Engineer: The site on this target, an ADF-H domain-containing protein from unclassified Amoebophrya, mixes greasy methionines with charged lysines. A binder has to cover the first while accommodating the second.

The target, possibly one domain of the protein: MSATSGRQDGGPMAQASSGLSATAVTPDLQAAIQSLSADGSAWVTITLAQNKTPELVGSSATAGSSPTKESLLDAVADDKITFGCFRASSGKLYGFVCVGDSAPGMAKAKQMMHKNAVMNLFEGKHGEIHVEGVSEFKQEVDKVWP

The starting 82-residue minibinder: MTEEDKRELREIREELKGLGPEQSLIVYKYIAEFLGKKEAGRLLVSLAERIYRLRDEVSEERLRELKEEQSELFQRVIDSQN

Computed backbone of the complex, before any changes:
């Protein structure tokens, strides 16, 4: 075991995540992810189409959007599951998943199978935030992005 | 539970074989919240077997944490059946 974010398993290398690969990442999503390397506040949000395929929903960098905390908080909702990454005002990157309280229950299970693969799209993270619901997301973001 | 739900759960079980115990536990928590108690119980047995198979690949402290989380989830399933 070895050679992913922390450890490879024994024997022939097993995938650290099921069914998700870098080749599923569209050019628009790749560009949005790369924009997180720039200095300053930024964010990217993703959904998993068909519970499996990462799709760009929004980015502070590619749409000319303001890179504010408020615009990030507006991008999550209780009826869906949102993955993403943001650079707080501290300069630190945080990956996140916000599992909306009323998101479809089977979708919650199917999408969480890919959590680590989605988080691995974002390099240089200081931490990861996993929350249930928009209210909890706002609370956790406020802790790291004053 | 519908036939589509049964197919999707079978697919999930197959994909879980490629996941580590931490990701598997997260998935089982959401399955237990969604499913009726009987189906969640069957999946929890599978999780326990998987944690046992991986016991030599994680630290003792981490293994203990995983077993405690699995036990808590199992208790929630039992409590929901009463």
């Amino acid at each position: 075991m070895s050679a992913t974010s922390g450890r490879q398993d024994g024997g022939p290398m097993a995938q650290a995540s099921s069914g998700l690969s870098a080749t599923a990442v569209t050019p628009d999503l790749q560009a949005a992810i790369q924009s997180l390397s720039a200095d300053g506040s930024a964010w990217v949000t993703i959904t998993l189409a068909q519970n499996k395929t990462p799709e760009l929903v929004g980015s502070s960098a590619t749409a000319g959007s303001s890179p504010t905390k408020e615009s990030l908080l507006d991008a999550v909702a209780d009826d869906k599951i949102t993955f993403g990454c943001f650079r707080a005002s501290s300069g630190k990157l945080y990956g996140f998943v916000c599992v909306g309280d009323s998101a479809p229950g089977m979708a919650k299970a199917k999408q969480m199978m890919h959590k680590n693969a989605v988080m691995n799209l974002f390099e240089g993270k200081h931490g990861e935030i996993h929350v249930e619901g928009v209210s909890e997301f706002k609370q956790e973001v406020d802790k790291v992005w004053p | 539970m519908t036939e589509e739900d049964k197919r999707e759960l079978r697919e999930i079980r197959e994909e879980l074989k490629g996941l580590g115990p931490e990701q598997s536990l997260i998935v089982y928590k959401y399955i237990a919240e969604f499913l009726g108690k009987k189906e969640a119980g069957r999946l929890l047995v599978s999780l326990a077997e998987r944690i046992y198979r991986l016991r030599d690949e994680v630290s003792e402290e981490r293994l203990r944490e995983l077993k405690e989380e699995q036990s808590e989830l199992f208790q929630r399933v039992i409590d929901s059946q009463n």

Analyst: Every structure and binding effect here is inferred by computation, not observed. Initially, the binder's first two helices lie against a helical stretch of the target from Gly105 to Asn116, and binder Tyr30 reaches the neighboring strands.

Engineer: In helix 2, binder Gln23 hydrogen-bonds to the backbone of target Met113 and rests against Asn116. What does Q23D do?

Analyst: Predicted affinity rises sharply, making this the current lead. Asp23 hydrogen-bonds to target Asn116, and binder Glu11 gains a salt bridge to target Lys110. A short, acidic side chain probably suits this lysine-rich surface.

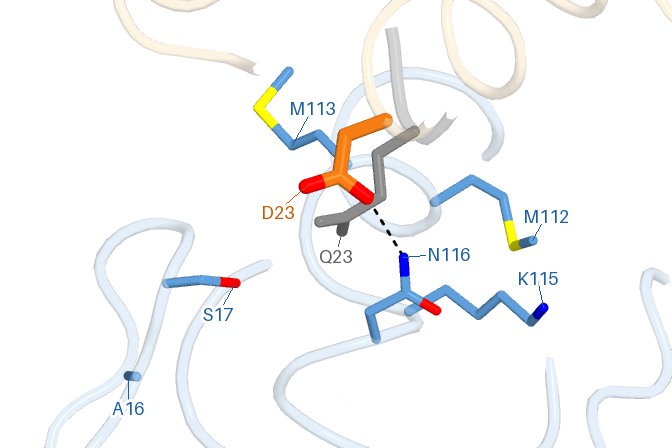
Q23D near target Met113, Lys115 and Asn116, with the old side chain gray, the new one orange and target residues blue. In every panel, a dashed line is a polar contact in that particular model; the description keeps to bonds found in a majority of the models.

Engineer: In helix 1, Asp5 grazes target Met106, and Glu15 lies against target Met113. What about D5E with E15Q?

Analyst: The pair badly underperforms in silico. Both new residues keep those contacts, but binder Glu11 loses its salt bridge. Removing negative charge may hurt, though neither substitution is tested alone.

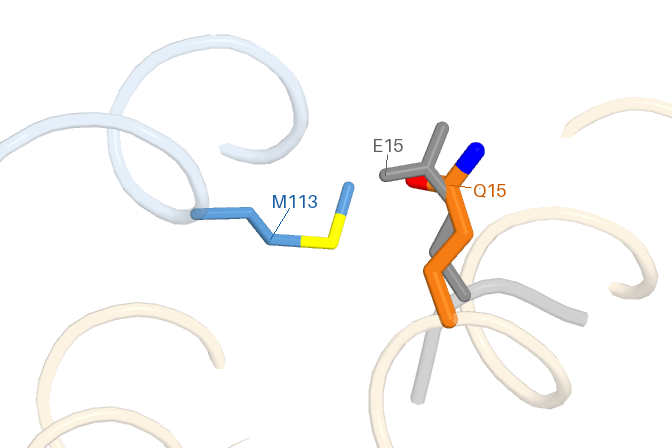
E15Q beside target Met113, with the old binder superimposed on the new pose.

Engineer: Binder Ile31 only brushes target Ala109. How does I31V fare?

Analyst: It is predicted to be deleterious. Valine makes the same marginal contact, so the interface offers no clear explanation.

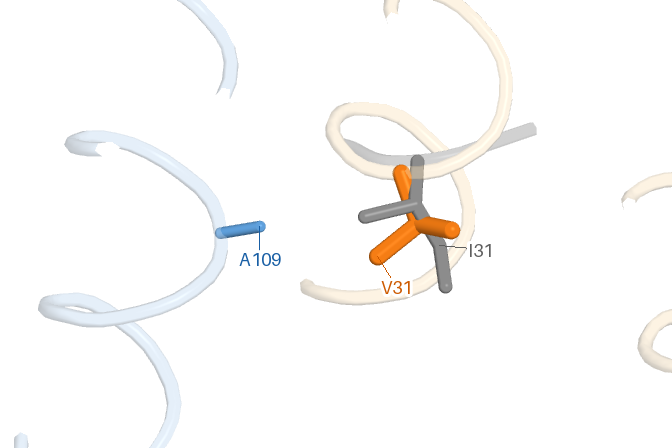
I31V beside target Ala109.

Engineer: D23Q with V27M changes the binder's partner for target Asn116 and a valine touching target Met113. What happens?

Analyst: Predicted affinity falls. Met27 reaches target Ala109 as well as Met113, but Gln23 lacks the hydrogen bond to Asn116. That loss may outweigh the added packing.

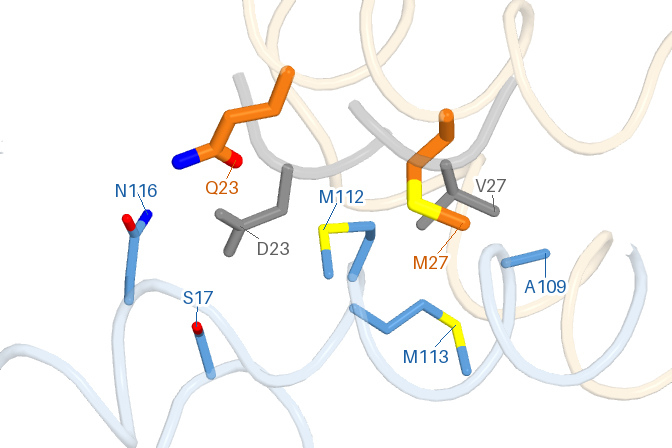
D23Q and V27M with target Ala109, Met112, Met113 and Asn116.

Engineer: Ile12, in helix 1, nestles against target Lys110 and Met113. What follows from I12Y?

Analyst: The modelled interface deteriorates severely, and the binder has no reliable placement. The aromatic ring may be too bulky here.

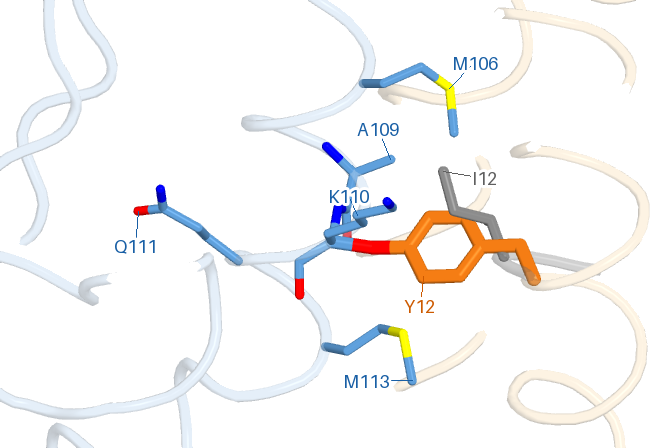
I12Y among target Met106, Ala109, Lys110 and Met113.

Engineer: A turn earlier, binder Glu8 touches target Met106 and Lys110. And E8K?

Analyst: Predicted affinity falls steeply. Lys8 stays against Met106 but leaves Lys110, plausibly because the positive charges repel.

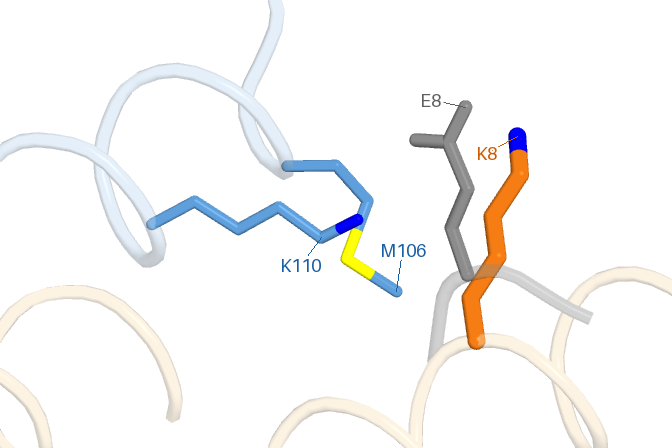
E8K with target Met106 and Lys110.

Engineer: Binder Ile26 contacts target Met112. Binder Tyr30 sits against target Val99, Lys108, Ala109, Met112 and Glu132, hydrogen-bonding to His130 and Glu132. What about I26L with Y30L?

Analyst: Together they are predicted to be strongly deleterious, with no dependable binding geometry. Leucine cannot supply tyrosine's hydroxyl or its reach, a likely cause, although I26L may contribute.

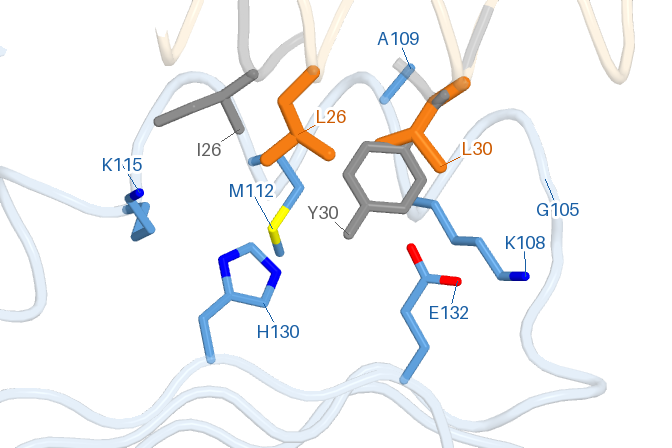
I26L and Y30L with target Lys108, Met112, His130 and Glu132.

Engineer: Back at binder Ile12, against target Lys110 and Met113, how does I12F do?

Analyst: It underperforms in silico by a wide margin. Phe12 keeps both contacts and adds target Ala109, but binder Glu8 comes away from target Met106 and Lys110, and binder Glu11 loses its salt bridge. The ring seems to fit at its neighbors' expense.

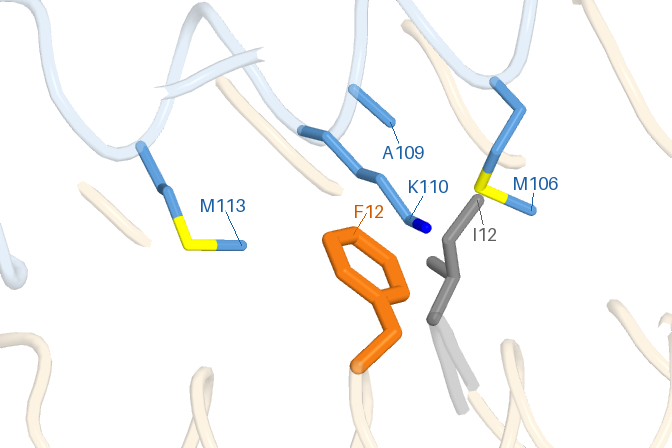
I12F with target Met106, Ala109, Lys110 and Met113.

Engineer: And E8R, replacing the glutamate beside target Met106 and Lys110?

Analyst: Predicted affinity falls greatly, and the binder's position is uncertain. As with lysine, positive charge near target Lys110 is the likely problem.

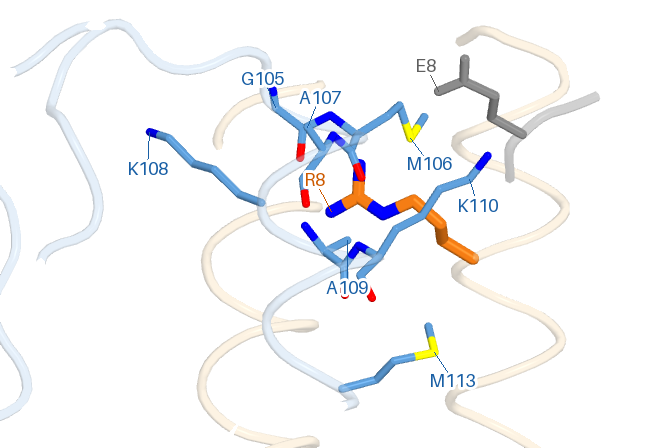
E8R superimposed on the earlier design's pose, near target Met106 and Lys110.

Engineer: I12W replaces the isoleucine on target Lys110 and Met113, while L19I changes a loop residue touching target Ser18. How do they fare together?

Analyst: The modelled interface deteriorates markedly, leaving no trustworthy arrangement. Tryptophan fits the suspected crowding at position 12, but the loop substitution's share is unknown.

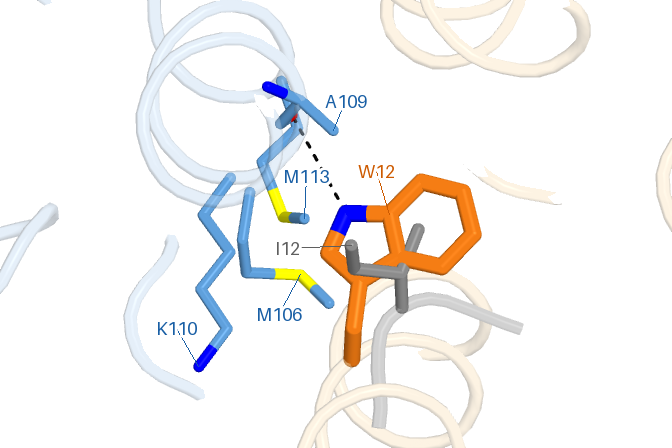
I12W with target Met106, Ala109, Lys110 and Met113.

Engineer: Suppose I12Y, at that same spot, accompanies Y30K, which replaces the tyrosine bonded to target His130 and Glu132?

Analyst: The combination underperforms the current lead in silico. The binder shifts, with Tyr12 against target Lys110 and Met113. Lys30 lies along target Lys108, Ala109 and Met112 and forms a salt bridge with Glu132, but misses Val99 and His130. The shift and salt bridge may explain why the penalty is milder than for I12Y alone.

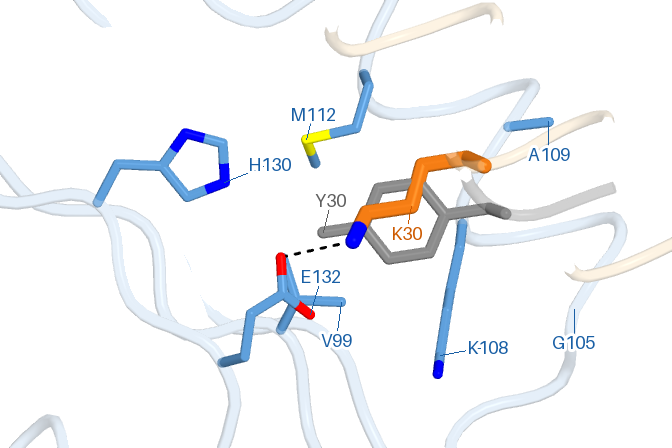
Y30K with target Val99, Lys108, Met112, His130 and Glu132.

Engineer: Binder Glu15 rests on target Met113, while Arg42, in binder helix 3, has no persistent target contact. What do E15T and R42E do?

Analyst: The modelled interface improves greatly, and both join Q23D in the current lead. Thr15 still touches Met113, and Glu42 has no lasting target partner. Elsewhere, binder Asp23 gains a salt bridge to target Lys115, binder Asp5 settles on target Met106, and binder Ile26 reaches target His130. The smaller threonine may allow closer seating, or Glu42 may improve overall charge complementarity. This trial cannot separate them.

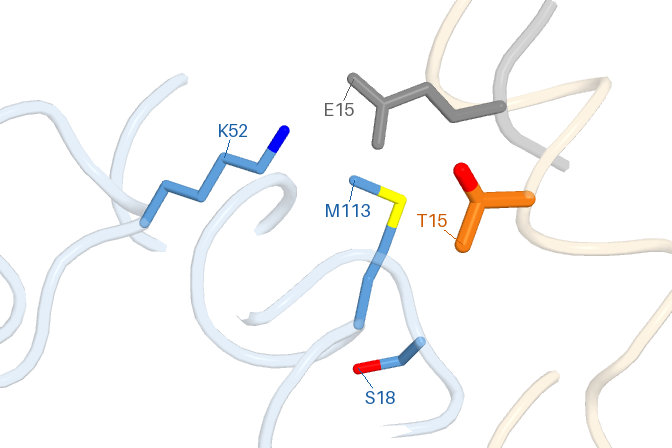
E15T with target Ser18, Lys52 and Met113.

Engineer: Binder Asp23 now engages target Lys115 and Asn116, and binder Ile31 still skims target Ala109. What about D23Q with I31V?

Analyst: Predicted affinity falls a long way. Gln23 hydrogen-bonds to the backbone of target Met112 and touches Lys115 without a salt bridge, while Val31 still skims Ala109. Binder Lys29 gains a salt bridge to target Glu132, apparently too little compensation.

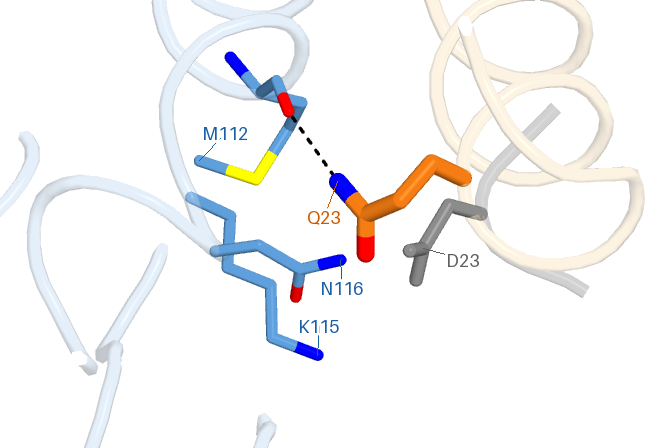
D23Q with target Met112, Lys115 and Asn116.

Engineer: And I31V alone on this lead, at that glancing contact with target Ala109?

Analyst: It is predicted to be highly deleterious. The local contact is unchanged and the Lys29 salt bridge appears again, but binder Asp5 and Leu9 leave target Met106. Isoleucine's extra carbon may help hold the binder's helices in register.

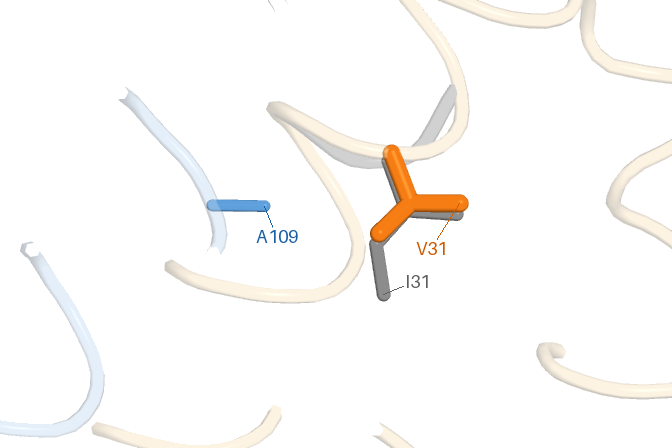
I31V next to target Ala109.

Engineer: What about D23Q alone, replacing the aspartate paired with target Lys115 and Asn116?

Analyst: It underperforms heavily in silico, with no convincing docked position. Glutamine is longer and uncharged, which supports the inference that this spot favors a short acid.

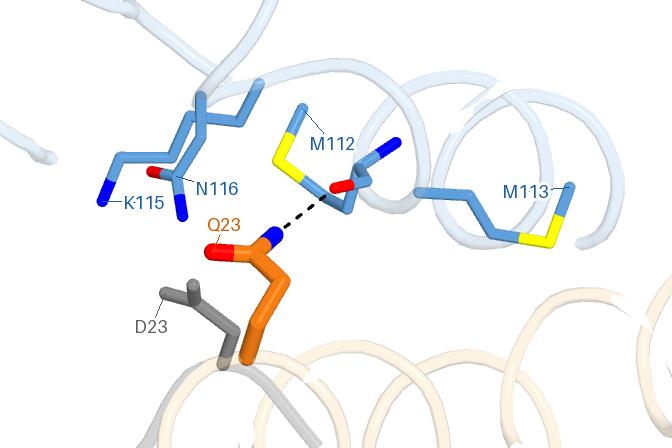
D23Q with target Met112, Met113, Lys115 and Asn116.

Engineer: Ser46, in binder helix 3, makes no sustained contact with the target. What does S46A do?

Analyst: Predicted affinity falls drastically, and the binder cannot be placed with confidence. Target contacts do not explain this, though an effect on the binder's own fold is possible.

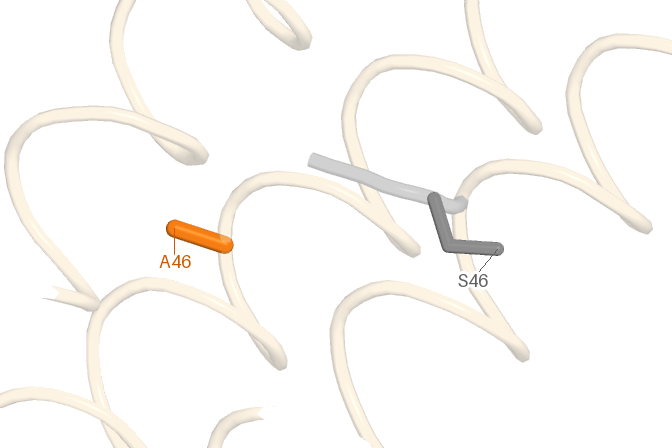
S46A superimposed on the earlier design's pose, with no target residue close enough to draw.

Engineer: Which design comes out best overall?

Analyst: The one carrying E15T, Q23D and R42E. It far outperforms the start in silico, and its interface is confidently predicted.

Its sequence: MTEEDKRELREIRETLKGLGPEDSLIVYKYIAEFLGKKEAGELLVSLAERIYRLRDEVSEERLRELKEEQSELFQRVIDSQN

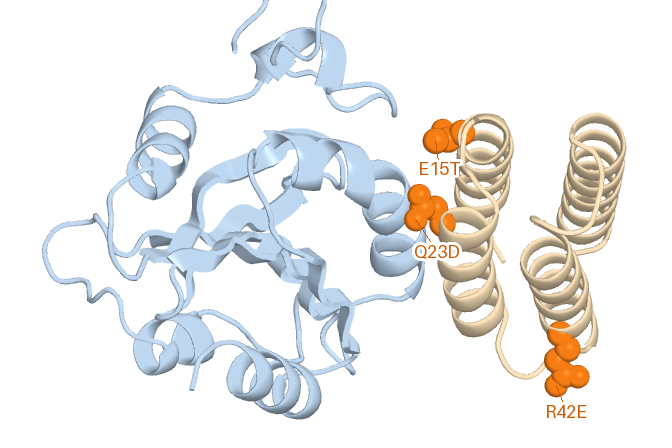
The whole final complex, with the target pale blue, the binder pale orange and side chains that differ from the start as orange spheres.

Engineer: So what does this target want from a binder?

Analyst: The predictions favor nonpolar cover for its methionines, bordered by acids for its lysines. Binder Leu9 and Phe34 cover target Met106, binder Ile12, Thr15 and Val27 cover target Met113, and binder Ile26 and Val27 cover target Met112. Binder Tyr30 combines broad packing with hydrogen bonds to target His130 and Glu132. Binder Asp23 pairs with target Lys115 and Asn116, and binder Glu33 with target Lys108. Thr15 and Glu42 are supported only as a pair.

On the binder, the predictions disfavor aromatic rings at position 12, positive charge at 8 and glutamine at 23, and probably replacing Tyr30, which only changes alongside other substitutions. They also favor keeping Ile31 and Ser46, despite little or no direct contact with the target.